The surface covered by the binder lay on an acyl-CoA thioesterase from Terriglobia. It took in a β-strand, neighbouring helical segments and the loops around them, with aromatic, aliphatic and charged side chains close together. The binder was a 68-residue miniprotein.

Target sequence: MSTRAPFAWRSRIRFVDTDASCRIHYSALFRHLETAEDEFMRSLGFAYSERAPAHLSYPRVHVEADYLAALRYDDPIYITVGVSKLGTSSYTLEFNVYLEETSEVAASGIVTVVCMSTKTQKACPLPEDLREALSGQRT

Starting binder: GDYRMRFKIRIYDENGDLVYESEPYYFYDEDDDLSEIFDRLLSRYSRRVDPGEKVELEFLDVSELDDR

Predicted structure:
């Protein structure tokens, strides 16, 4: 078990995220997950500009979310982020979305990202410094 | 037009059955900002997600990027 708390990003379900019943739209959670992903990578020193020089890109190849409890307008949430898989050319981030007031898990998700050579348009090994940073965040 | 990447949205119910599959969505510029994509989805494909459902985005133009 890690001796450090996992990375967490605090957010709040906004009115624009919901329909007239105050329930979240299926795509709105992904905006919150994307922000959490960006802030997680930034906290490691790997904002996109730092990890993607002109010869590399990091396409997402898979994104999914399981919705486990209702997410409603004005719900305060926090989103934990960790690395659930680390391959030669790819990594998978794992997200858990908690309702802050109850600590109930309202959603979980993953994103799989592949390091790609922009020259060949094929997967290539993760840069060593990025791999080392991600390996320290394994869940 | 010129697009860089396509994806589809799928929703599965609590039994794992596919209950919604979108048409392909296209990126037409070099910005793959998911927030912009999701803003378009909110306005055009407003499907609510209830507890027990799973939402998946499958990116269609990255089949040659294989790594597990």
């Amino acid at each position: 078990m890690s001796t450090r708390a996992p990375f967490a990003w605090r957010s709040r379900i906004r009115f624009v995220d919901t329909d007239a019943s105050c329930r979240i739209h299926y795509s709105a959670l992904f905006r919150h997950l994307e922000t959490a992903e960006d802030e997680f990578m930034r906290s490691l020193g790997f904002a996109y500009s730092e990890r993607a020089p002109a010869h590399l890109s990091y396409p997402r190849v898979h994104v999914e979310a399981d919705y486990l409890a209702a997410l409603r307008y004005d719900d305060p949430i926090y989103i934990t982020v960790g690395v659930s898989k680390l391959g030669t050319s790819s990594y998978t981030l794992e997200f858990n979305v908690y309702l802050e007031e109850t600590s109930e898990v309202a959603a979980s998700g993953i994103v799989t990202v592949v390091c790609m050579s922009t020259k060949t348009q094929k997967a290539c090994p993760l840069p060593e410094d990025l791999r080392e940073a991600l390996s320290g965040q394994r869940t | 037009g010129d697009y860089r990447m396509r994806f589809k949205i799928r929703i599965y119910d609590e039994n794992g059955d596919l209950v919604y599959e979108s048409e392909p969505y296209y990126f037409y510029d070099e910005d793959d900002d998911l927030s912009e994509i999701f803003d378009r989805l909110l306005s055009r494909y407003s499907r609510r997600v209830d507890p027990g459902e799973k939402v998946e985005l499958e990116f269609l133009d990255v089949s040659e990027l294989d790594d597990r």

Nothing here was measured: the structures were computed, and every effect on binding was a call based on how a predicted interface was rated. Each candidate was made from the best design so far, the current lead, and compared with it. The first lead was the starting binder, which could not be placed reliably on the target. Edits always refer to binder residues.

## Candidate 1: L34N and D50F

When L34N and D50F were introduced, predicted binding held about steady. The first put a polar amide in place of leucine in the binder's first helix, and the second replaced a loop acid with an aromatic ring. The binder's placement was uncertain both before and after, so no contacts could be assigned. Neither edit was kept.

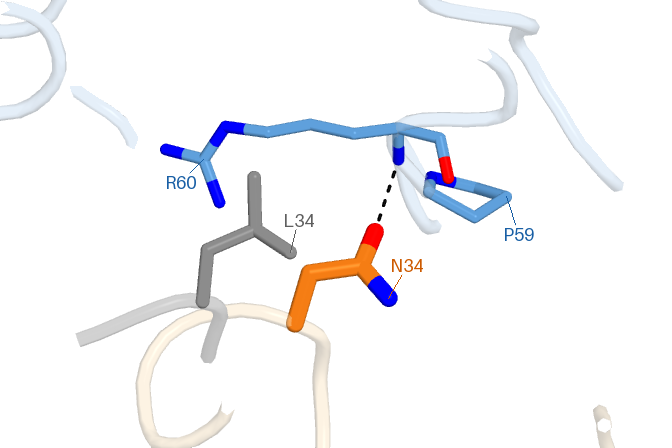
L34N near target P59 and R60, with the old binder laid onto the new pose, the old side chain in gray, the new one in orange and target residues in blue. Here and below, any dashes link polar atoms that lie close in one sampled model; a bond that most other predictions lack is treated as absent in the text.

## Candidate 2: S46E

S46E was evaluated next, and the resulting binder was predicted to be about as tight as the current lead. The longer, acidic side chain at this loop position only grazed target H25, perhaps too lightly to matter. S46 stayed.

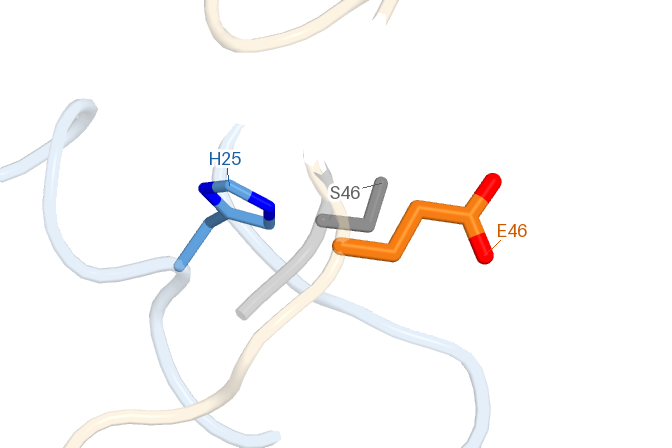
S46E with target H25.

## Candidate 3: D39W

Judged against the current lead, D39W conferred no clear change in predicted binding. Tryptophan offered much more hydrophobic surface than aspartate on the first helix, but the binder still had no dependable position on the target. The edit was dropped.

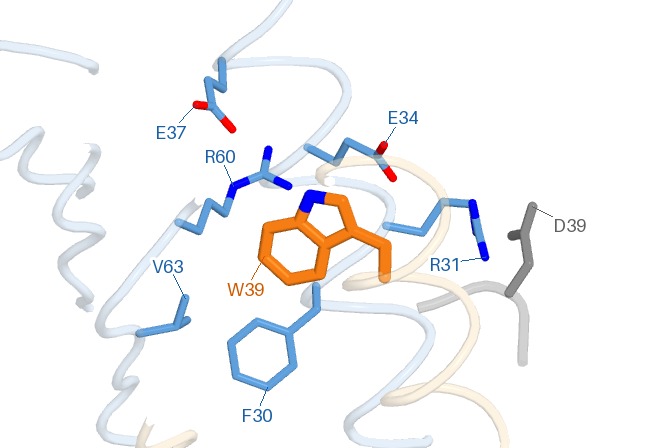
D39W with target F30, R31, E34, E37, R60 and V63, the old binder laid onto the new pose.

## Candidate 4: L41K and L65I

L41K with L65I likely made the binder neither tighter nor looser in the prediction. One added a positive charge to the first helix, and the other moved a side-chain branch in the second. The docking remained unresolved, and both leucines were retained.

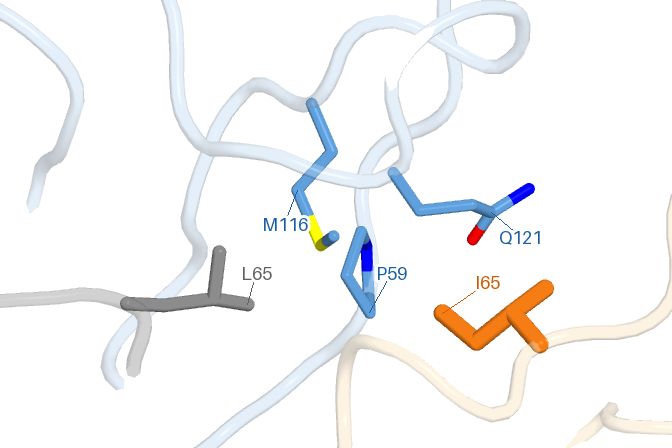
L65I with target P59, M116 and Q121, the old binder laid onto the new pose.

## Candidate 5: F59M

The modelled interaction of the F59M variant gained strength over the current lead. The binder now had a defined placement, in which M59, on its fourth strand, rested against target V61 and joined it through a backbone-to-backbone hydrogen bond. A flexible methionine may have let the two strands pair where a rigid ring did not, although there were no reliable phenylalanine contacts to compare. This became the current lead.

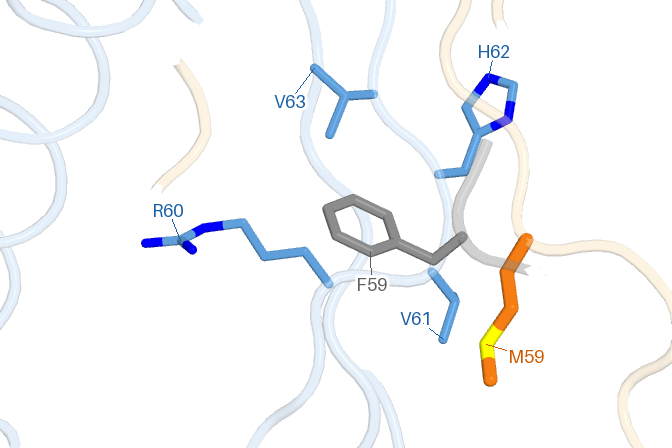
F59M with target R60, V61, H62 and V63.

## Candidate 6: F38I

Introducing F38I gave tighter predicted binding. In the first helix, F38 had lain against target S27, F30 and V63, and the smaller isoleucine kept only S27 and F30. Meanwhile, binder L34 traded target R60 for V63, and binder V55 reached target F30. Removing bulk seemed to let neighbouring side chains settle onto this hydrophobic patch. The edit was carried forward.

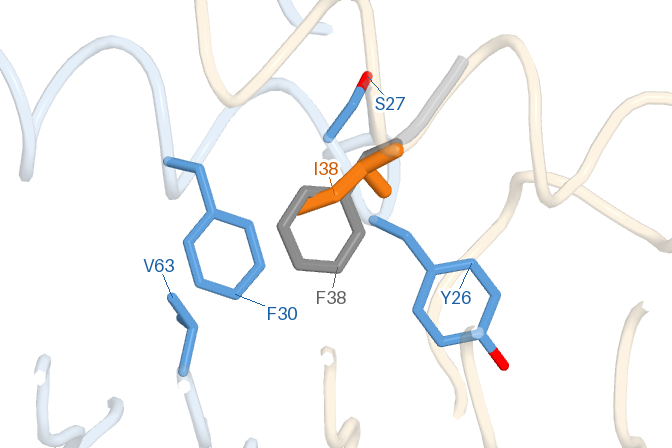
F38I with target Y26, S27, F30 and V63.

## Candidate 7: D33A

The edit under evaluation was D33A, and it yielded a binder computed to be about as tight as the current lead. Binder D33, in the loop before the first helix, had sat close to the like-charged target E34. Alanine removed that charge and hardly reached the glutamate. Relieving the apparent repulsion was not enough on its own, and the edit was set aside.

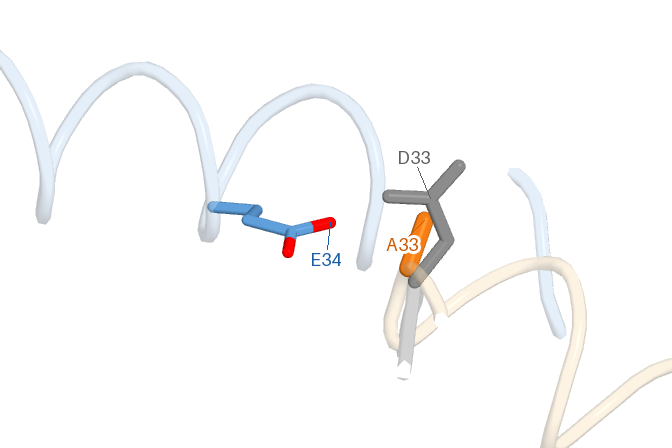
D33A with target E34.

## Candidate 8: D33S and P51I

Against the current lead, D33S and P51I together conferred improved predicted binding. Serine, like alanine, removed the charge beside target E34 and made only faint contact. In another binder loop, P51 had skimmed target R23, Y67 and L68, whereas I51 nestled against Y67, A69 and A70. Binder V55 lost its contact with target Y67.

Given the neutral result for D33A, the new hydrophobic contacts were the more plausible explanation, but neither edit was tested alone. Both entered the lead.

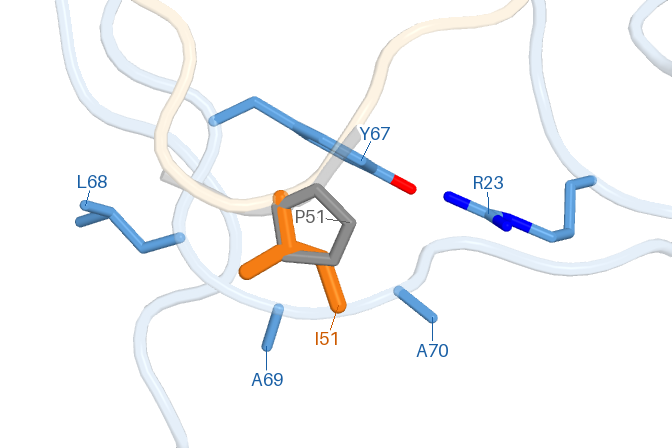
P51I with target R23, Y67, L68, A69 and A70.

## Candidate 9: L34A and M59H

L34A with M59H likely made the binder looser, according to the prediction. Binder L34 had pressed against target F30, E34 and R60, while alanine kept only the backbone hydrogen bond to E34. The more polar H59 preserved methionine's contacts with target V61.

Elsewhere, binder S33 gained a hydrogen bond to target E34, but binder S35 and L65 lost touch with target S27 and K122, respectively. Shortening the leucine offered a visible cause, though the histidine could also have contributed. Both edits were discarded.

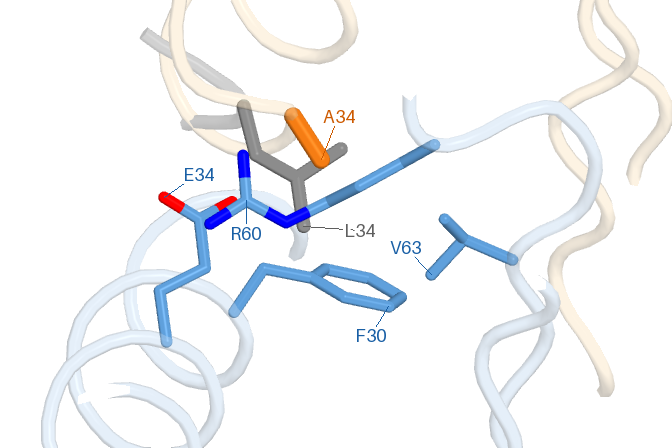
L34A with target F30, E34, R60 and V63.

## Candidate 10: D32E

The D32E variant roughly kept the predicted interaction strength of the current lead. The edit lengthened an acidic loop side chain by one carbon, and neither version made lasting contact with the target. D32 remained.

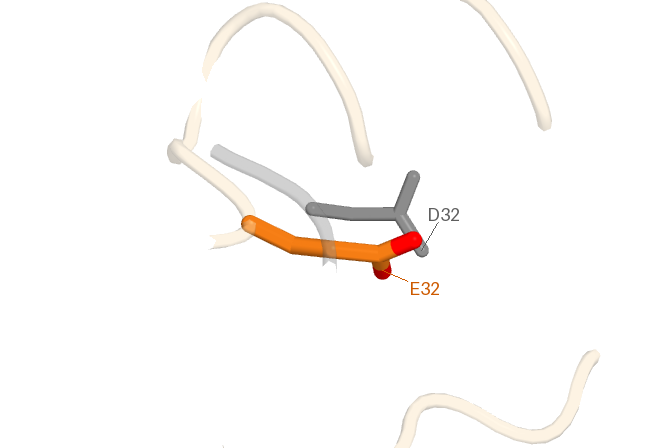
D32E, with no target residue close enough to be drawn.

## Candidate 11: M59V

When M59V was introduced, predicted binding loosened. Valine kept both the backbone hydrogen bond and the side-chain contact with target V61, so the local contacts did not explain the result.

The surroundings did shift. Binder L65 lost target M116 and K122, and binder Y3 lost target Q121, while binder Y3 and M5 picked up target P59 and binder V62 met target M116. The short, branched side chain may have seated this end of the binder less well. M59 was retained.

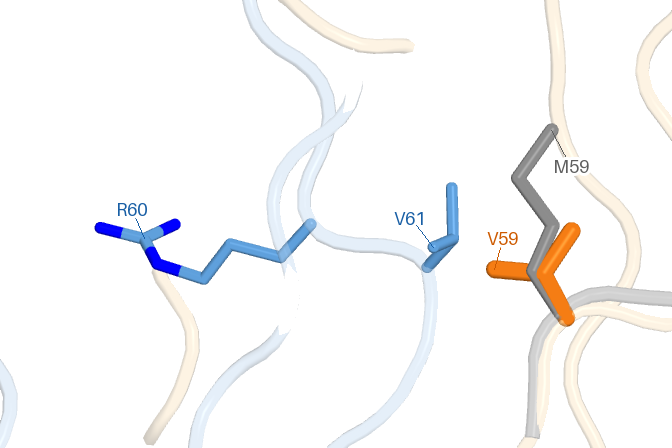
M59V with target R60 and V61.

## Candidate 12: L34Q and K54R

L34Q and K54R were evaluated together, and the result was predicted to be a looser binder than the current lead. Binder Q34 hydrogen-bonded to the backbone of target F30 and touched V63, but gave up leucine's contacts with E34 and R60. On the fourth strand, binder K54 had lain along target E64 and D66, forming a salt bridge with E64. Arginine kept only the D66 contact, despite carrying the same charge.

Binder E58 gained a hydrogen bond to target H62, while binder V49 lost its backbone pairing with target I24. Either edit could have been responsible, and neither was kept.

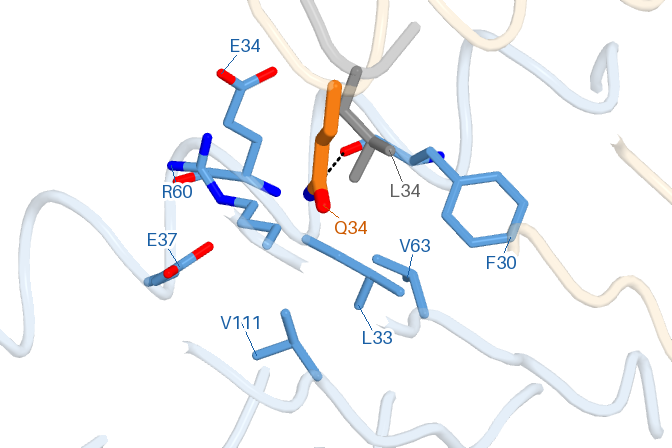
L34Q with target F30, L33, E34, E37, R60, V63 and V111.

## Candidate 13: E30P and E53D

Judged against the current lead, E30P with E53D conferred stronger predicted binding. Binder E30 had no persistent partner, but proline at this loop position fitted against target S57, P59 and M116. On the fourth strand, D53 preserved the hydrogen bond to target Y26 and the backbone pairing with Y67, and the shorter acid also lay against Y26.

Other gains included a hydrogen bond from binder D31 to target Y48, while losses included the contact between binder I38 and target Y26. The proline's nonpolar ring and the closer fit of the aspartate could both have helped. The pair was carried forward.

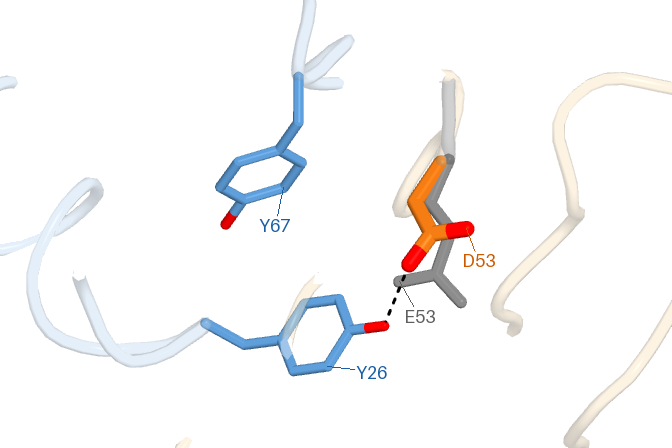
E53D with target Y26 and Y67.

## Candidate 14: P30I and D53V

The prediction was that P30I with D53V likely made the binder looser. Binder I30 still met target P59 and M116 but lost S57. Binder V53 kept the backbone pairing and touched both target Y26 and Y67, yet its side chain could not hydrogen-bond to Y26 as glutamate and aspartate had.

New contacts elsewhere, including those of binder R47 with target H25 and Y26, evidently did not compensate. The cost may have come from the missing hydrogen bond, the loss of proline's rigidity, or both. The lead was unchanged.

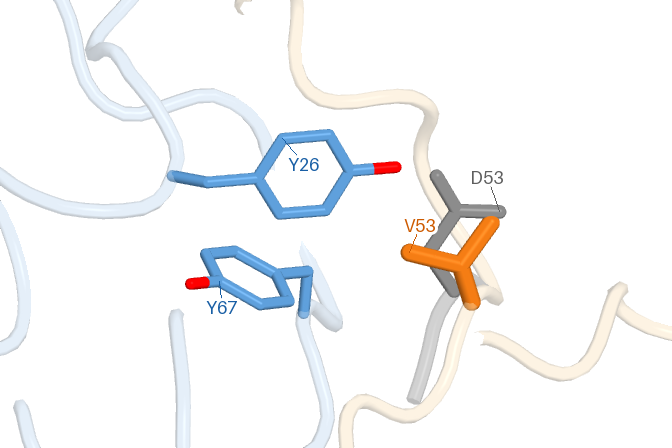
D53V with target Y26 and Y67.

## Candidate 15: L34N and M59A

The modelled interaction of the variant carrying L34N and M59A lost strength against the current lead. Binder N34 kept target R60, V63 and the backbone hydrogen bond to E34, but no longer rested on F30 or E34. Binder A59 held on to target V61 but lost P59, which methionine had reached in this lead and which binder M5 now touched. Binder Y45 also came away from target Y26.

Both edits removed hydrophobic surface, and their effects could not be separated. L34N had appeared harmless in candidate 1, but that design had no settled interface to disturb. Both were dropped.

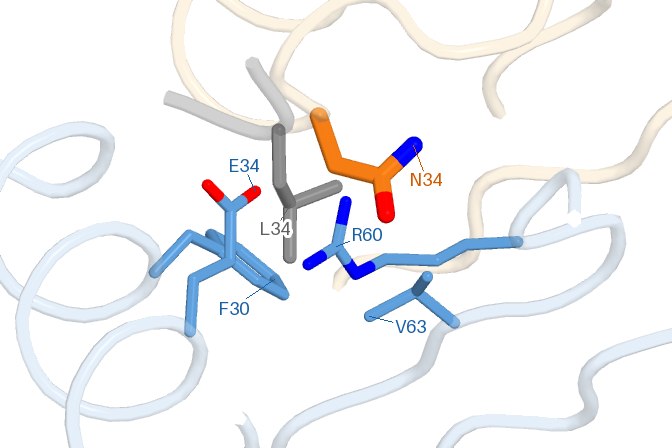
L34N with target F30, E34, R60 and V63.

## Candidate 16: F7Y and P24V

With F7Y and P24V introduced, predicted binding tightened. On the binder's first strand, F7 had only brushed target R60, whereas the tyrosine, with its added hydroxyl, hydrogen-bonded to that residue's backbone. Binder loop position 24 had no stable target contact as either proline or valine. The hydrogen bond was the more direct explanation, although an indirect effect of V24 could not be excluded. Both edits joined the lead.

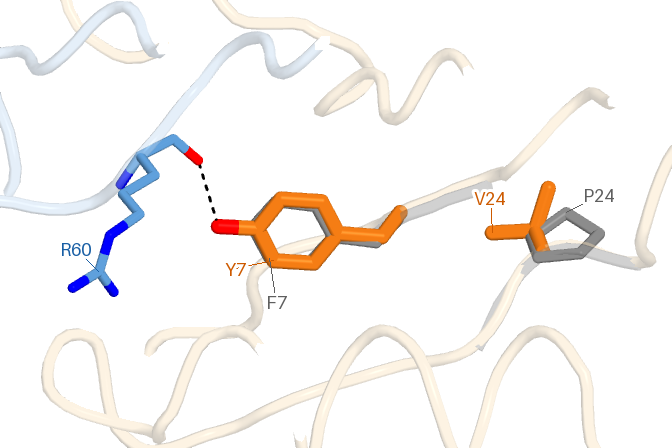
F7Y and P24V, with target R60.

## Candidate 17: Y3F

Y3F was evaluated, and the resulting binder was predicted to be about as tight as the current lead. Either ring at this loop position lay against target M116 and Q121, which suggested that the hydroxyl added little here. Y3 stayed.

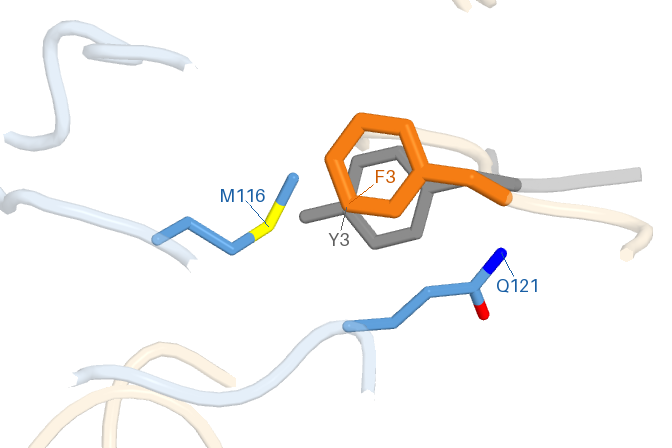
Y3F with target M116 and Q121.

## The final design

Candidate 16 was the best overall, combining F7Y, P24V, E30P, D33S, F38I, P51I, E53D and F59M. It was predicted to bind far better than the starting binder, with a confidently modelled interface.

Final binder: GDYRMRYKIRIYDENGDLVYESEVYYFYDPDDSLSEIIDRLLSRYSRRVDIGDKVELEMLDVSELDDR

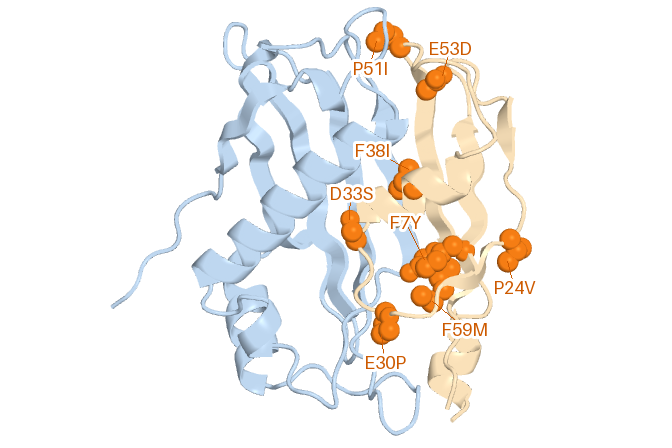
The whole final complex, with the target in pale blue, the binder in pale orange and the side chains that differ from the start as orange spheres.

## What the predictions favored

The modelled interface was built around strand pairing, with binder G52 and D53 bonding through the backbone to target Y67, and binder V55, L57 and M59 to target A65, V63 and V61, respectively. At binder position 59, the predictions favored long, flexible methionine over phenylalanine or valine. Histidine and alanine also fared worse there, though only in paired edits.

Beside the strand, target F30 and V63 appeared to suit medium-sized aliphatic side chains: isoleucine rather than phenylalanine at binder 38, and leucine at binder 34. Once the pose was established, every candidate with a small or polar residue at 34 did worse, always alongside another edit. The favored designs also had nonpolar loop contacts, with binder P30 against target S57, P59 and M116, and binder I51 against target L68, A69 and A70. Either aromatic ring served at binder 3.

The favored polar residues had specific partners: binder Y7 with the backbone of target R60, binder D53 with target Y26, binder K54 with target E64, and binder S33 with target E34. None of these was shown to help on its own. Still, the predictions argued against giving up the hydrogen bond at 53 or the salt bridge at 54, or trimming the hydrophobic side chains at 34 and 59.